# Mutating a nanobody against an NTF2 fold immunity protein

Our target is an NTF2 fold immunity protein from Acanthopleuribacteraceae.

Target sequence: MIDVKEAVRIASDHFTAFFEGKRVGEQLLEEVELSEDKKLWQITIGYDWQPGSGTASLGPGQRMFKVLHVDVETGAVLAMRKTTF

Starting nanobody, numbered sequentially along the chain: QVQLQESGGGLVQAGGSLRLSCATSTHTLDRYAMAWFRQAPGKEREFVAVLFWKSGVTDYANSVKNRFTISRDNAKNTVYLQMNSLKPEDTAVYYCAASRPLTFNWRSSSYVNWGQGTQVTVSS

The two are predicted to dock like this:
């Protein structure tokens, strides 16, 4: 079984790999929850996204959120879904 | 900025208990992780416990697991550290810290808001 610290690390690594080579700003861990049945860590990551902007953006971009479902027993990332927060 | 004030430290015999308090200056902690760190003389500041305010999720350093409990009182905007079965190696200055949740909330570098610390001394 994995604890919350390891679940957050796994979710962050998965997020970072998905956005490899792209710039996301202000990456924050917005929420950490255990699912009601206790089988999933639900890790919400917020970030600033600026399509095609690179480092030259004049503003913060659009705030976006992903929720990652990490299996409590295996540490597998079972989903990464767009969400509102 | 969040202002933090620790209290409750003191001298206690091994096997004893103390409860530390951390009063905060804000009523809007929903977006915060609250943590306790400690620093013994000549050592780096080490993680003790974290509480993610909104969800109530907590975690602990292995050295204090099952002996210390981090908790909160929403009405008082206060975070607590209940320390049981204290050992001489728990002797340190204990710091309360606050930050927005970050992937590194187990690291002292993730926190920008700190209290001034409260001394805990455990005699053998």
């Amino acid at each position: 079984m994995i604890d919350v610290k390891e679940a957050v690390r796994i979710a962050s690594d998965h997020f970072t790999a998905f956005f490899e080579g792209k710039r996301v700003g202000e990456q924050l861990l917005e929420e950490v929850e255990l699912s009601e049945d206790k089988k999933l860590w639900q890790i919400t990551i917020g970030y600033d996204w600026q399509p095609g902007s690179g480092t030259a953006s004049l503003g913060p971009g659009q705030r976006m959120f992903k929720v990652l479902h990490v299996d409590v027993e295996t540490g597998a990332v079972l989903a990464m879904r767009k969400t509102t927060f | 900025q969040v202002q933090l004030q620790e209290s409750g430290g003191g001298l206690v015999q091994a096997g004893g208990s103390l409860r530390l308090s951390c009063a905060t200056s804000t009523h809007t902690l929903d977006r915060y992780a609250m943590a306790w760190f400690r620093q013994a003389p000549g050592k780096e500041r080490e993680f003790v416990a974290v509480l993610f305010w909104k969800s109530g999720v907590t975690d602990y350093a292995n050295s204090v697991k099952n002996r210390f409990t981090i908790s909160r009182d929403n009405a008082k905007n206060t975070v607590y550290l209940q320390m049981n079965s204290l050992k001489p190696e728990d002797t340190a200055v204990y710091y309360c810290a606050a930050s927005r949740p970050l992937t590194f909330n187990w690291r002292s570098s993730s926190y920008v808001n700190w209290g001034q610390g409260t001394q805990v001394t455990v005699s053998s």

Every structure and binding outcome we discuss is a computed prediction, not a measurement.

## V57Y

We begin in the binder's CDR2 with V57Y, and predicted affinity decreases. Neither the valine nor the larger, aromatic tyrosine gives a reliable docking arrangement, so contacts can't tell us why. We keep the starting design.

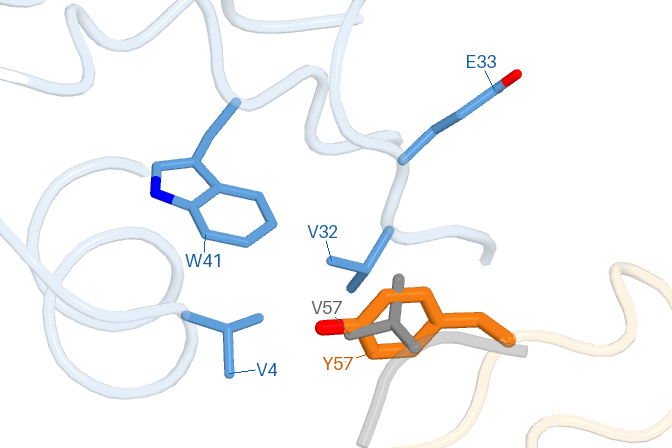
V57Y near target V4, V32, E33 and W41, with the old side chain gray, the new one orange and target residues blue. These views use one predicted model apiece and draw its polar contacts as dashes; the text counts only contacts that most of the models share.

## P101F and L102I

Once P101F and L102I enter CDR3, the binder is predicted to be neither tighter nor weaker. We have added an aromatic ring and shifted a side-chain branch, but its position on the target remains uncertain. We adopt neither mutation.

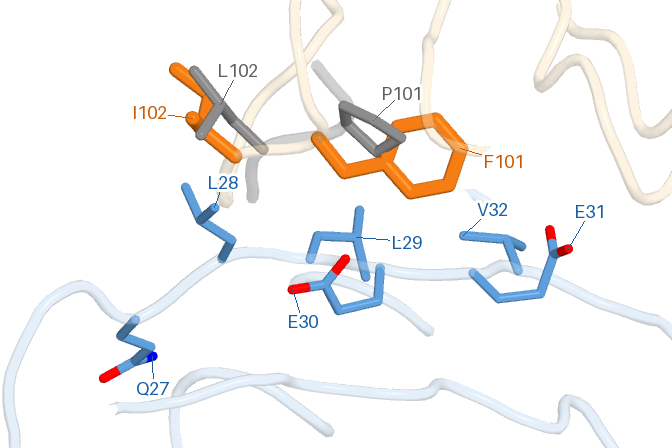
P101F and L102I beside target residues Q27 through V32.

## F52L and R100L

Put simply, F52L in CDR2 with R100L in CDR3 makes the modelled binder stick less tightly. This candidate gives up a ring and a positive charge, and without a trustworthy complex we can't say which matters.

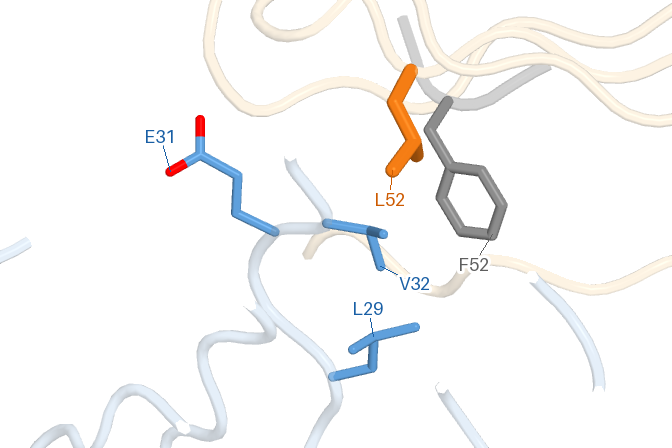
F52L with target L29, E31 and V32.

## F52W and S55T

Relative to the best design so far, F52W with S55T is predicted to bind worse. Both mutations enlarge CDR2 side chains while keeping their general character. Docking is still unresolved, so we stay with the starting sequence.

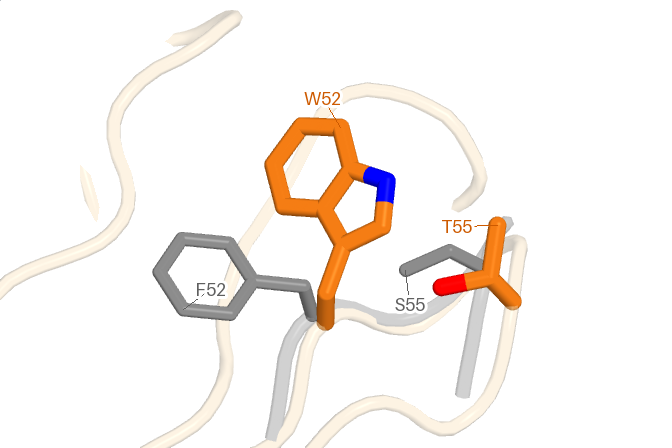
S55T and F52W, with the old binder laid onto the new pose and no target residue close enough to draw.

## S55Y and W106V

With S55Y and W106V, computed affinity decreases. CDR2 gains an aromatic side chain and CDR3 loses one, but again we have no dependable contacts to interpret.

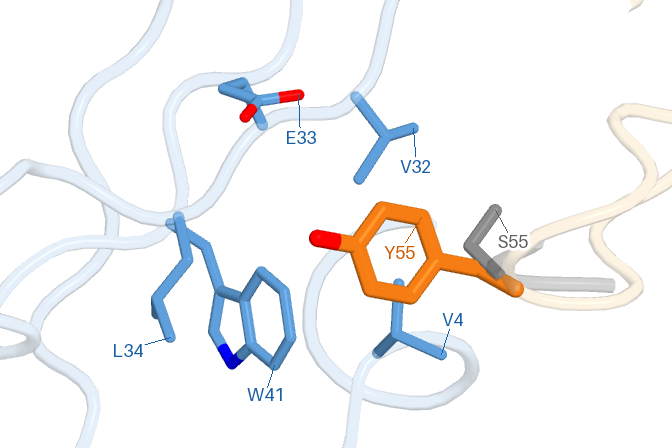
S55Y near target V4, V32, L34 and W41, with the old binder laid onto the new pose.

## A33Q and V57I

Once A33Q and V57I are introduced, the nanobody becomes a tighter binder in the prediction, and now we have a credible complex to look at. In CDR1, Q33 just grazes target E30. In CDR2, I57 rests against target V4, V32 and W41, a hydrophobic patch where a helix meets the strands.

Isoleucine's extra carbon plausibly fills that patch better than valine, though we can't divide the credit between the mutations. We carry both forward.

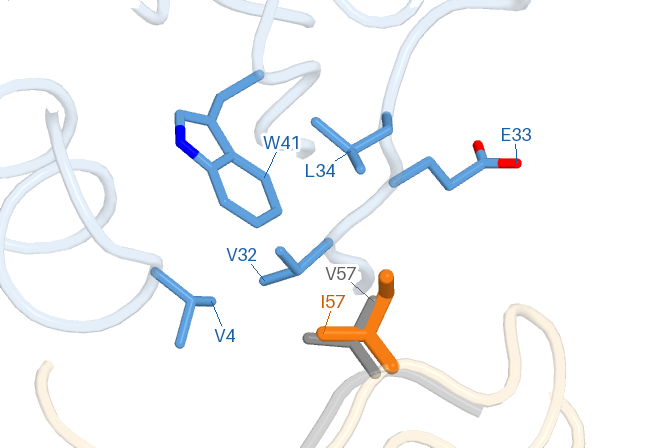
V57I with target V4, V32, E33, L34 and W41.

## T58P and N105G

Together, T58P and N105G make the binder stick far less tightly in the model, and its placement becomes uncertain. Beforehand, T58 in CDR2 only brushes target V4, and N105 in CDR3 only brushes target L29. Why would such marginal positions matter? Proline restricts a backbone and glycine loosens it, so either may disturb the shape of its loop.

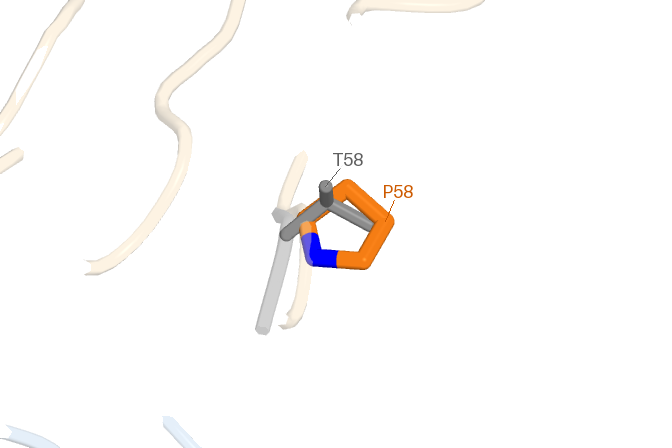
T58P, with the variant laid onto the earlier design's pose and no target residue close enough to draw.

## W106Q

Compared with the best design so far, W106Q is expected to bind worse. The binder's CDR3 tryptophan lies against V4, K5 and V8 on the target's helix, and with glutamine we lose any clear docking. A smaller, polar side chain presumably can't replace that broad nonpolar face.

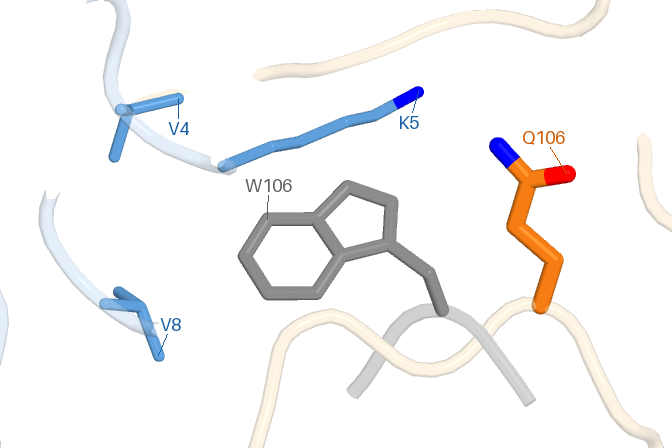
W106Q with target V4, K5 and V8.

## S55Q

The S55Q variant's predicted affinity decreases. Binder S55 nestles against target E31 and E33, hydrogen bonding to E31 and to the backbone of V32. Glutamine can form hydrogen bonds too, yet it gives no convincing complex. Its polar group may simply reach too far for such a close fit.

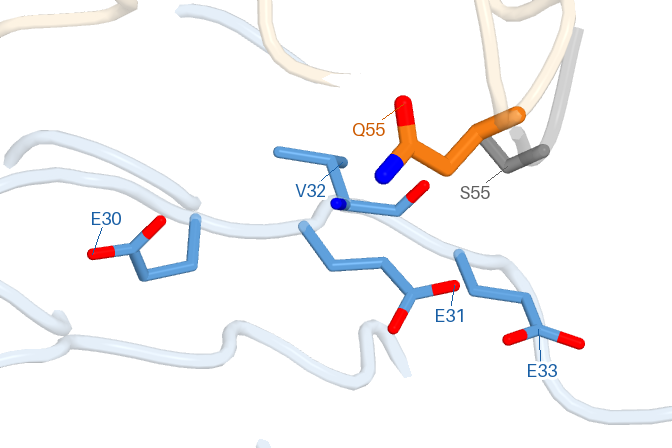
S55Q beside target E30, E31, V32 and E33.

## P101R

Once P101R is introduced into CDR3, we have a much tighter predicted binder. Proline scarcely reaches target L28, whereas arginine lies along L28 and E30 and forms a salt bridge with E30. It also comes near the target's positive R63, apparently a tolerable cost.

Notice what happens further along the loop: binder F104 gains contacts with target S12, Q27 and L28. The benefit may therefore combine charge pairing with a better seated CDR3. We keep R101 alongside Q33 and I57.

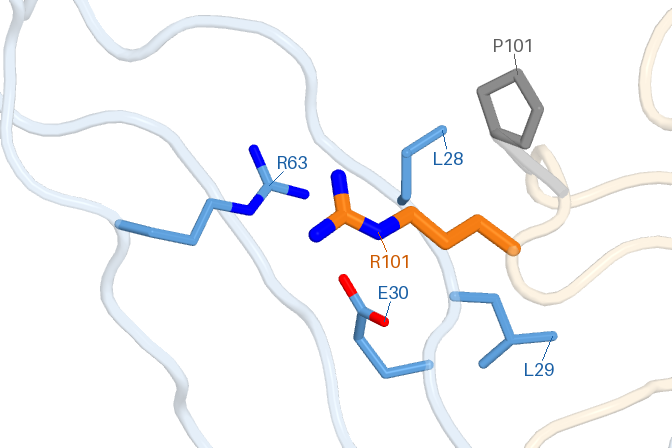
P101R with target L28, L29, E30 and R63, the old binder laid onto the new pose.

## I57M

Put simply, I57M loosens the predicted grip. Binder I57 by now touches target V4, V32, L34 and W41, while methionine retains only V32 and W41. Binder F52 and S55 pick up contacts with target E31, including hydrogen bonds from S55, but these evidently don't compensate. The patch seems to suit isoleucine's compact, branched shape, so hydrophobicity alone isn't enough.

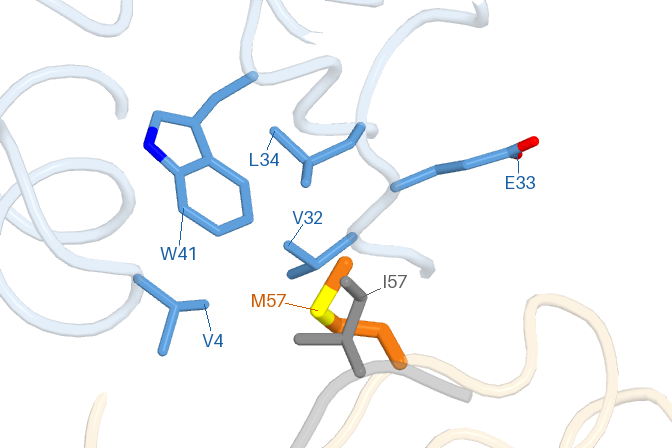
I57M with target V4, V32, E33, L34 and W41.

## F52H

Against the best design so far, F52H is predicted to bind far worse. Binder F52 sits on target L29 and V32, both hydrophobic strand residues. Histidine keeps a flat ring, but a smaller and more polar one, which probably suits this surface poorly. The model no longer places the binder with confidence.

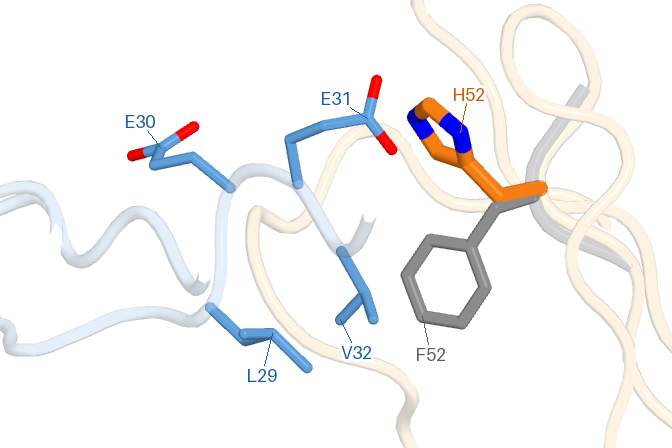
F52H with target L29 through V32, the variant laid onto the earlier design's pose.

## R31F and W106E

With R31F and W106E, computed affinity drops sharply, and no reliable complex remains. In CDR1, R31 had been leaning on target F85, while W106 covered target K5, V8 and L29. You might expect glutamate to pair with that lysine, but it also brings charge to a largely nonpolar site. That reading fits W106Q, although R31F may share the blame.

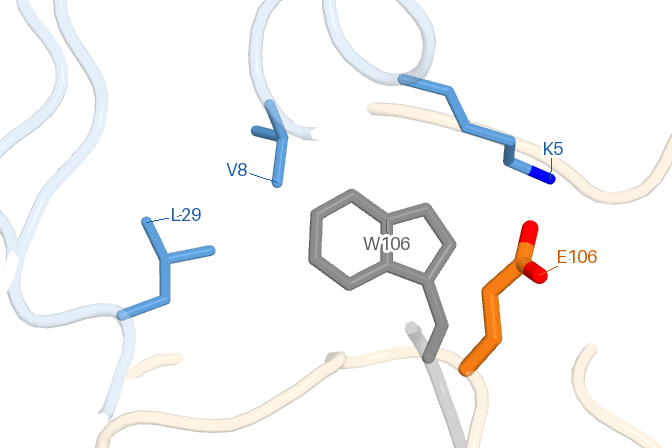
W106E with target K5, V8 and L29, the variant laid onto the earlier design's pose.

## R31Y and I57P

Once R31Y and I57P go in, the nanobody becomes a much weaker predicted binder, with no well-defined position. Tyrosine replaces the arginine next to target F85, and proline replaces the isoleucine spanning target V4, V32, L34 and W41. Proline could both shrink that contact and strain CDR2, but this candidate doesn't isolate its effect.

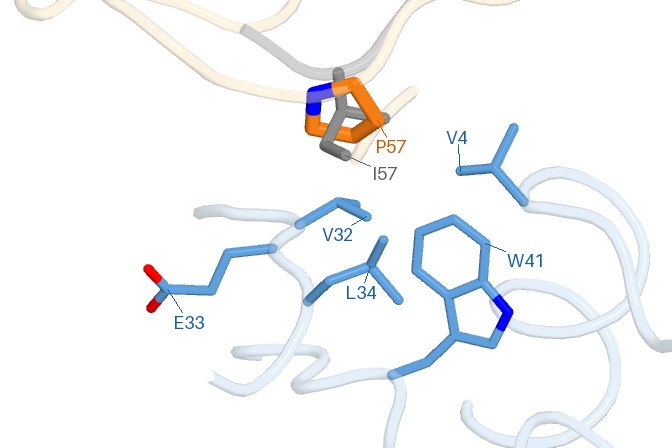
I57P with target V4, V32, L34 and W41, the variant laid onto the earlier design's pose.

## K54H and V112D

Put simply, K54H with V112D makes the modelled binder stick far more tightly. In CDR2, K54 only skims target E31, whereas histidine settles against it. Binder R31 also gains a salt bridge to that same glutamate, perhaps because removing a nearby lysine makes the approach easier.

In CDR3, neither V112 nor D112 keeps a lasting contact with the target. The visible changes cluster around target E31, but we can't exclude an indirect contribution from D112. Both mutations join the best design so far.

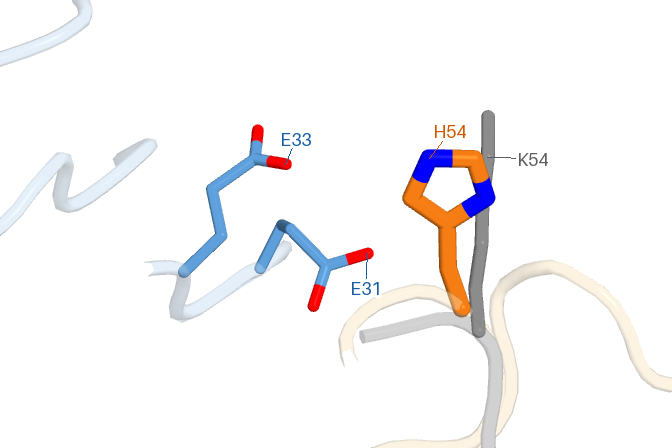
K54H with target E31 and E33.

## D59Y

Relative to the best design so far, D59Y is expected to bind worse. In CDR2, D59 touches target V4, and tyrosine reaches both V4 and K5. So we have more contact and a poorer result. The contacts don't explain this, though the edge of the helix may favor a short side chain.

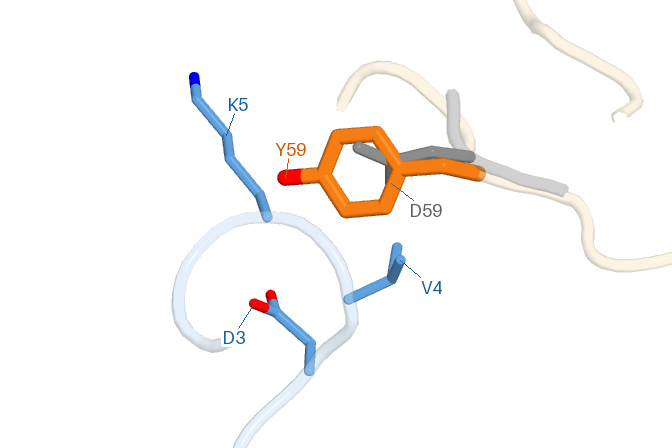
D59Y with target D3, V4 and K5.

## F52N

The F52N variant's predicted affinity falls steeply. Asparagine removes the binder's ring from target L29 and V32, and the docking becomes unreliable. Taken with histidine, this suggests that the spot needs a sizable nonpolar surface. Leucine and tryptophan brought no gain either, though we saw them only in paired mutations.

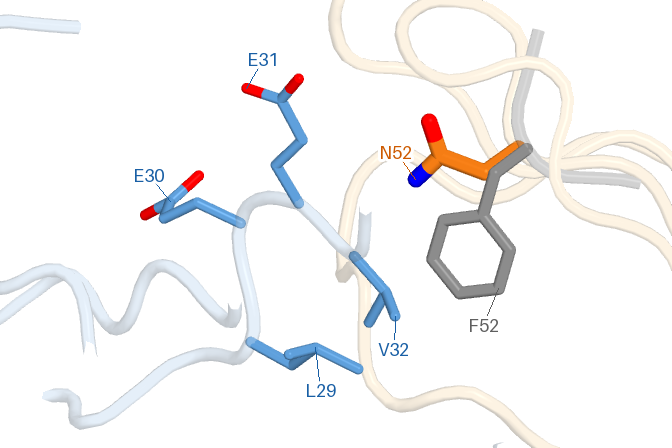
F52N with target L29, E30, E31 and V32.

## D59E and R100K

Once D59E and R100K are introduced, the binder is predicted to be far weaker, even though both mutations conserve charge. The longer E59 reaches target K5 as well as V4, but it also approaches the negative target D3. Binder position 100 makes only glancing contact with target E30, before and after.

Elsewhere, binder K65 gains a salt bridge to target D3, while I57 loses target L34. Repulsion and a shifted hydrophobic fit could explain the decline, but we can't separate the mutations.

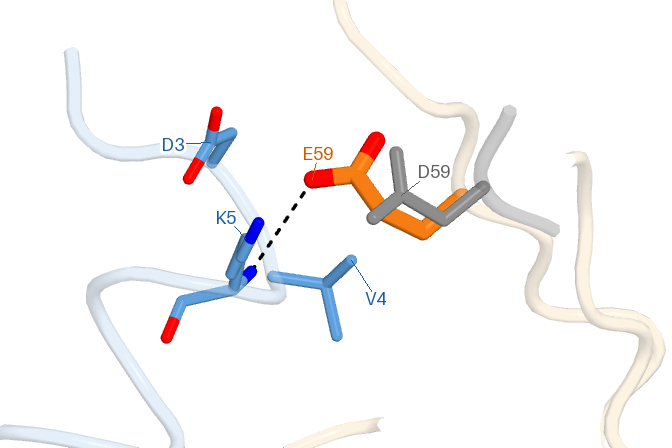
D59E with target D3, V4 and K5.

## S55R and F104Y

Together, S55R and F104Y make the binder stick much less tightly in the prediction, leaving no credible docking. Binder S55 had touched target E33 and hydrogen bonded to the backbone of V32, and arginine may be too long there, as glutamine seemed to be. Binder F104 had been tucked among target V8, S12, Q27, L28, L29 and I45, where an added hydroxyl may not fit. Either mutation could be responsible.

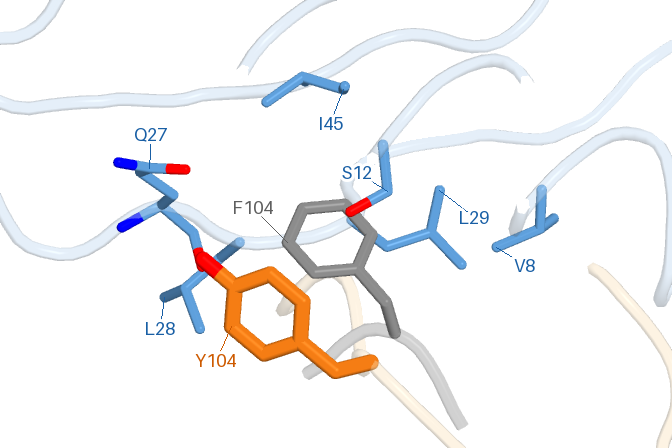
F104Y with target V8, S12, Q27, L28, L29 and I45, the variant laid onto the earlier design's pose.

## What this target wants from a binder

Our best design overall carries A33Q, K54H, V57I, P101R and V112D. It is predicted to bind far better than the starting nanobody, with a confidently modelled interface.

Final sequence: QVQLQESGGGLVQAGGSLRLSCATSTHTLDRYQMAWFRQAPGKEREFVAVLFWHSGITDYANSVKNRFTISRDNAKNTVYLQMNSLKPEDTAVYYCAASRRLTFNWRSSSYDNWGQGTQVTVSS

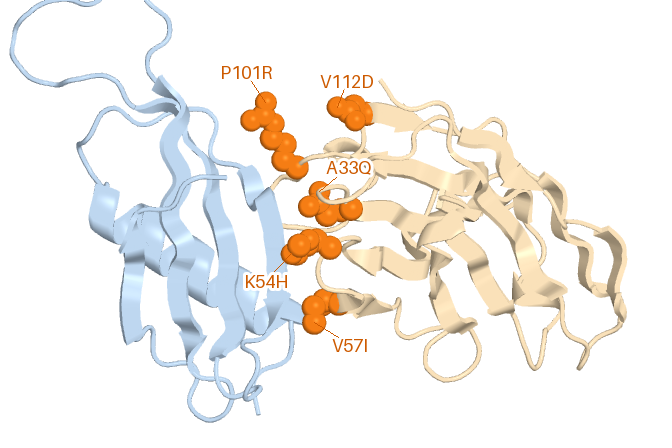
The whole final complex, with the target pale blue, the binder pale orange and side chains that differ from the start as orange spheres.

The predictions favor well-fitted hydrophobic side chains across the target's helix and neighboring strands. Binder F52 covers target L29 and V32, and branched I57 spans V4, V32, L34 and W41. Binder F104 fits between helix and strands around target V8, L29 and I45, while W106 gives a broad face to target K5 and L29.

Along the target's acidic stretch, they favor well-placed positive and polar groups. Binder R101 pairs with target E30, and binder R31 with target E31, against which H54 also rests. The target's backbone offers hydrogen bonds as well: from E30 to binder Q33, from V32 to the small S55, and from L29 to the backbone of L102.

They argue against polar replacements at binder positions 52 and 106, longer side chains at 55 and 59, and methionine at 57. More tentatively, since these come from paired mutations, they discourage proline at 57 or 58, glycine at 105, aromatics at 31, tyrosine at 104 and negative charge reaching toward target D3.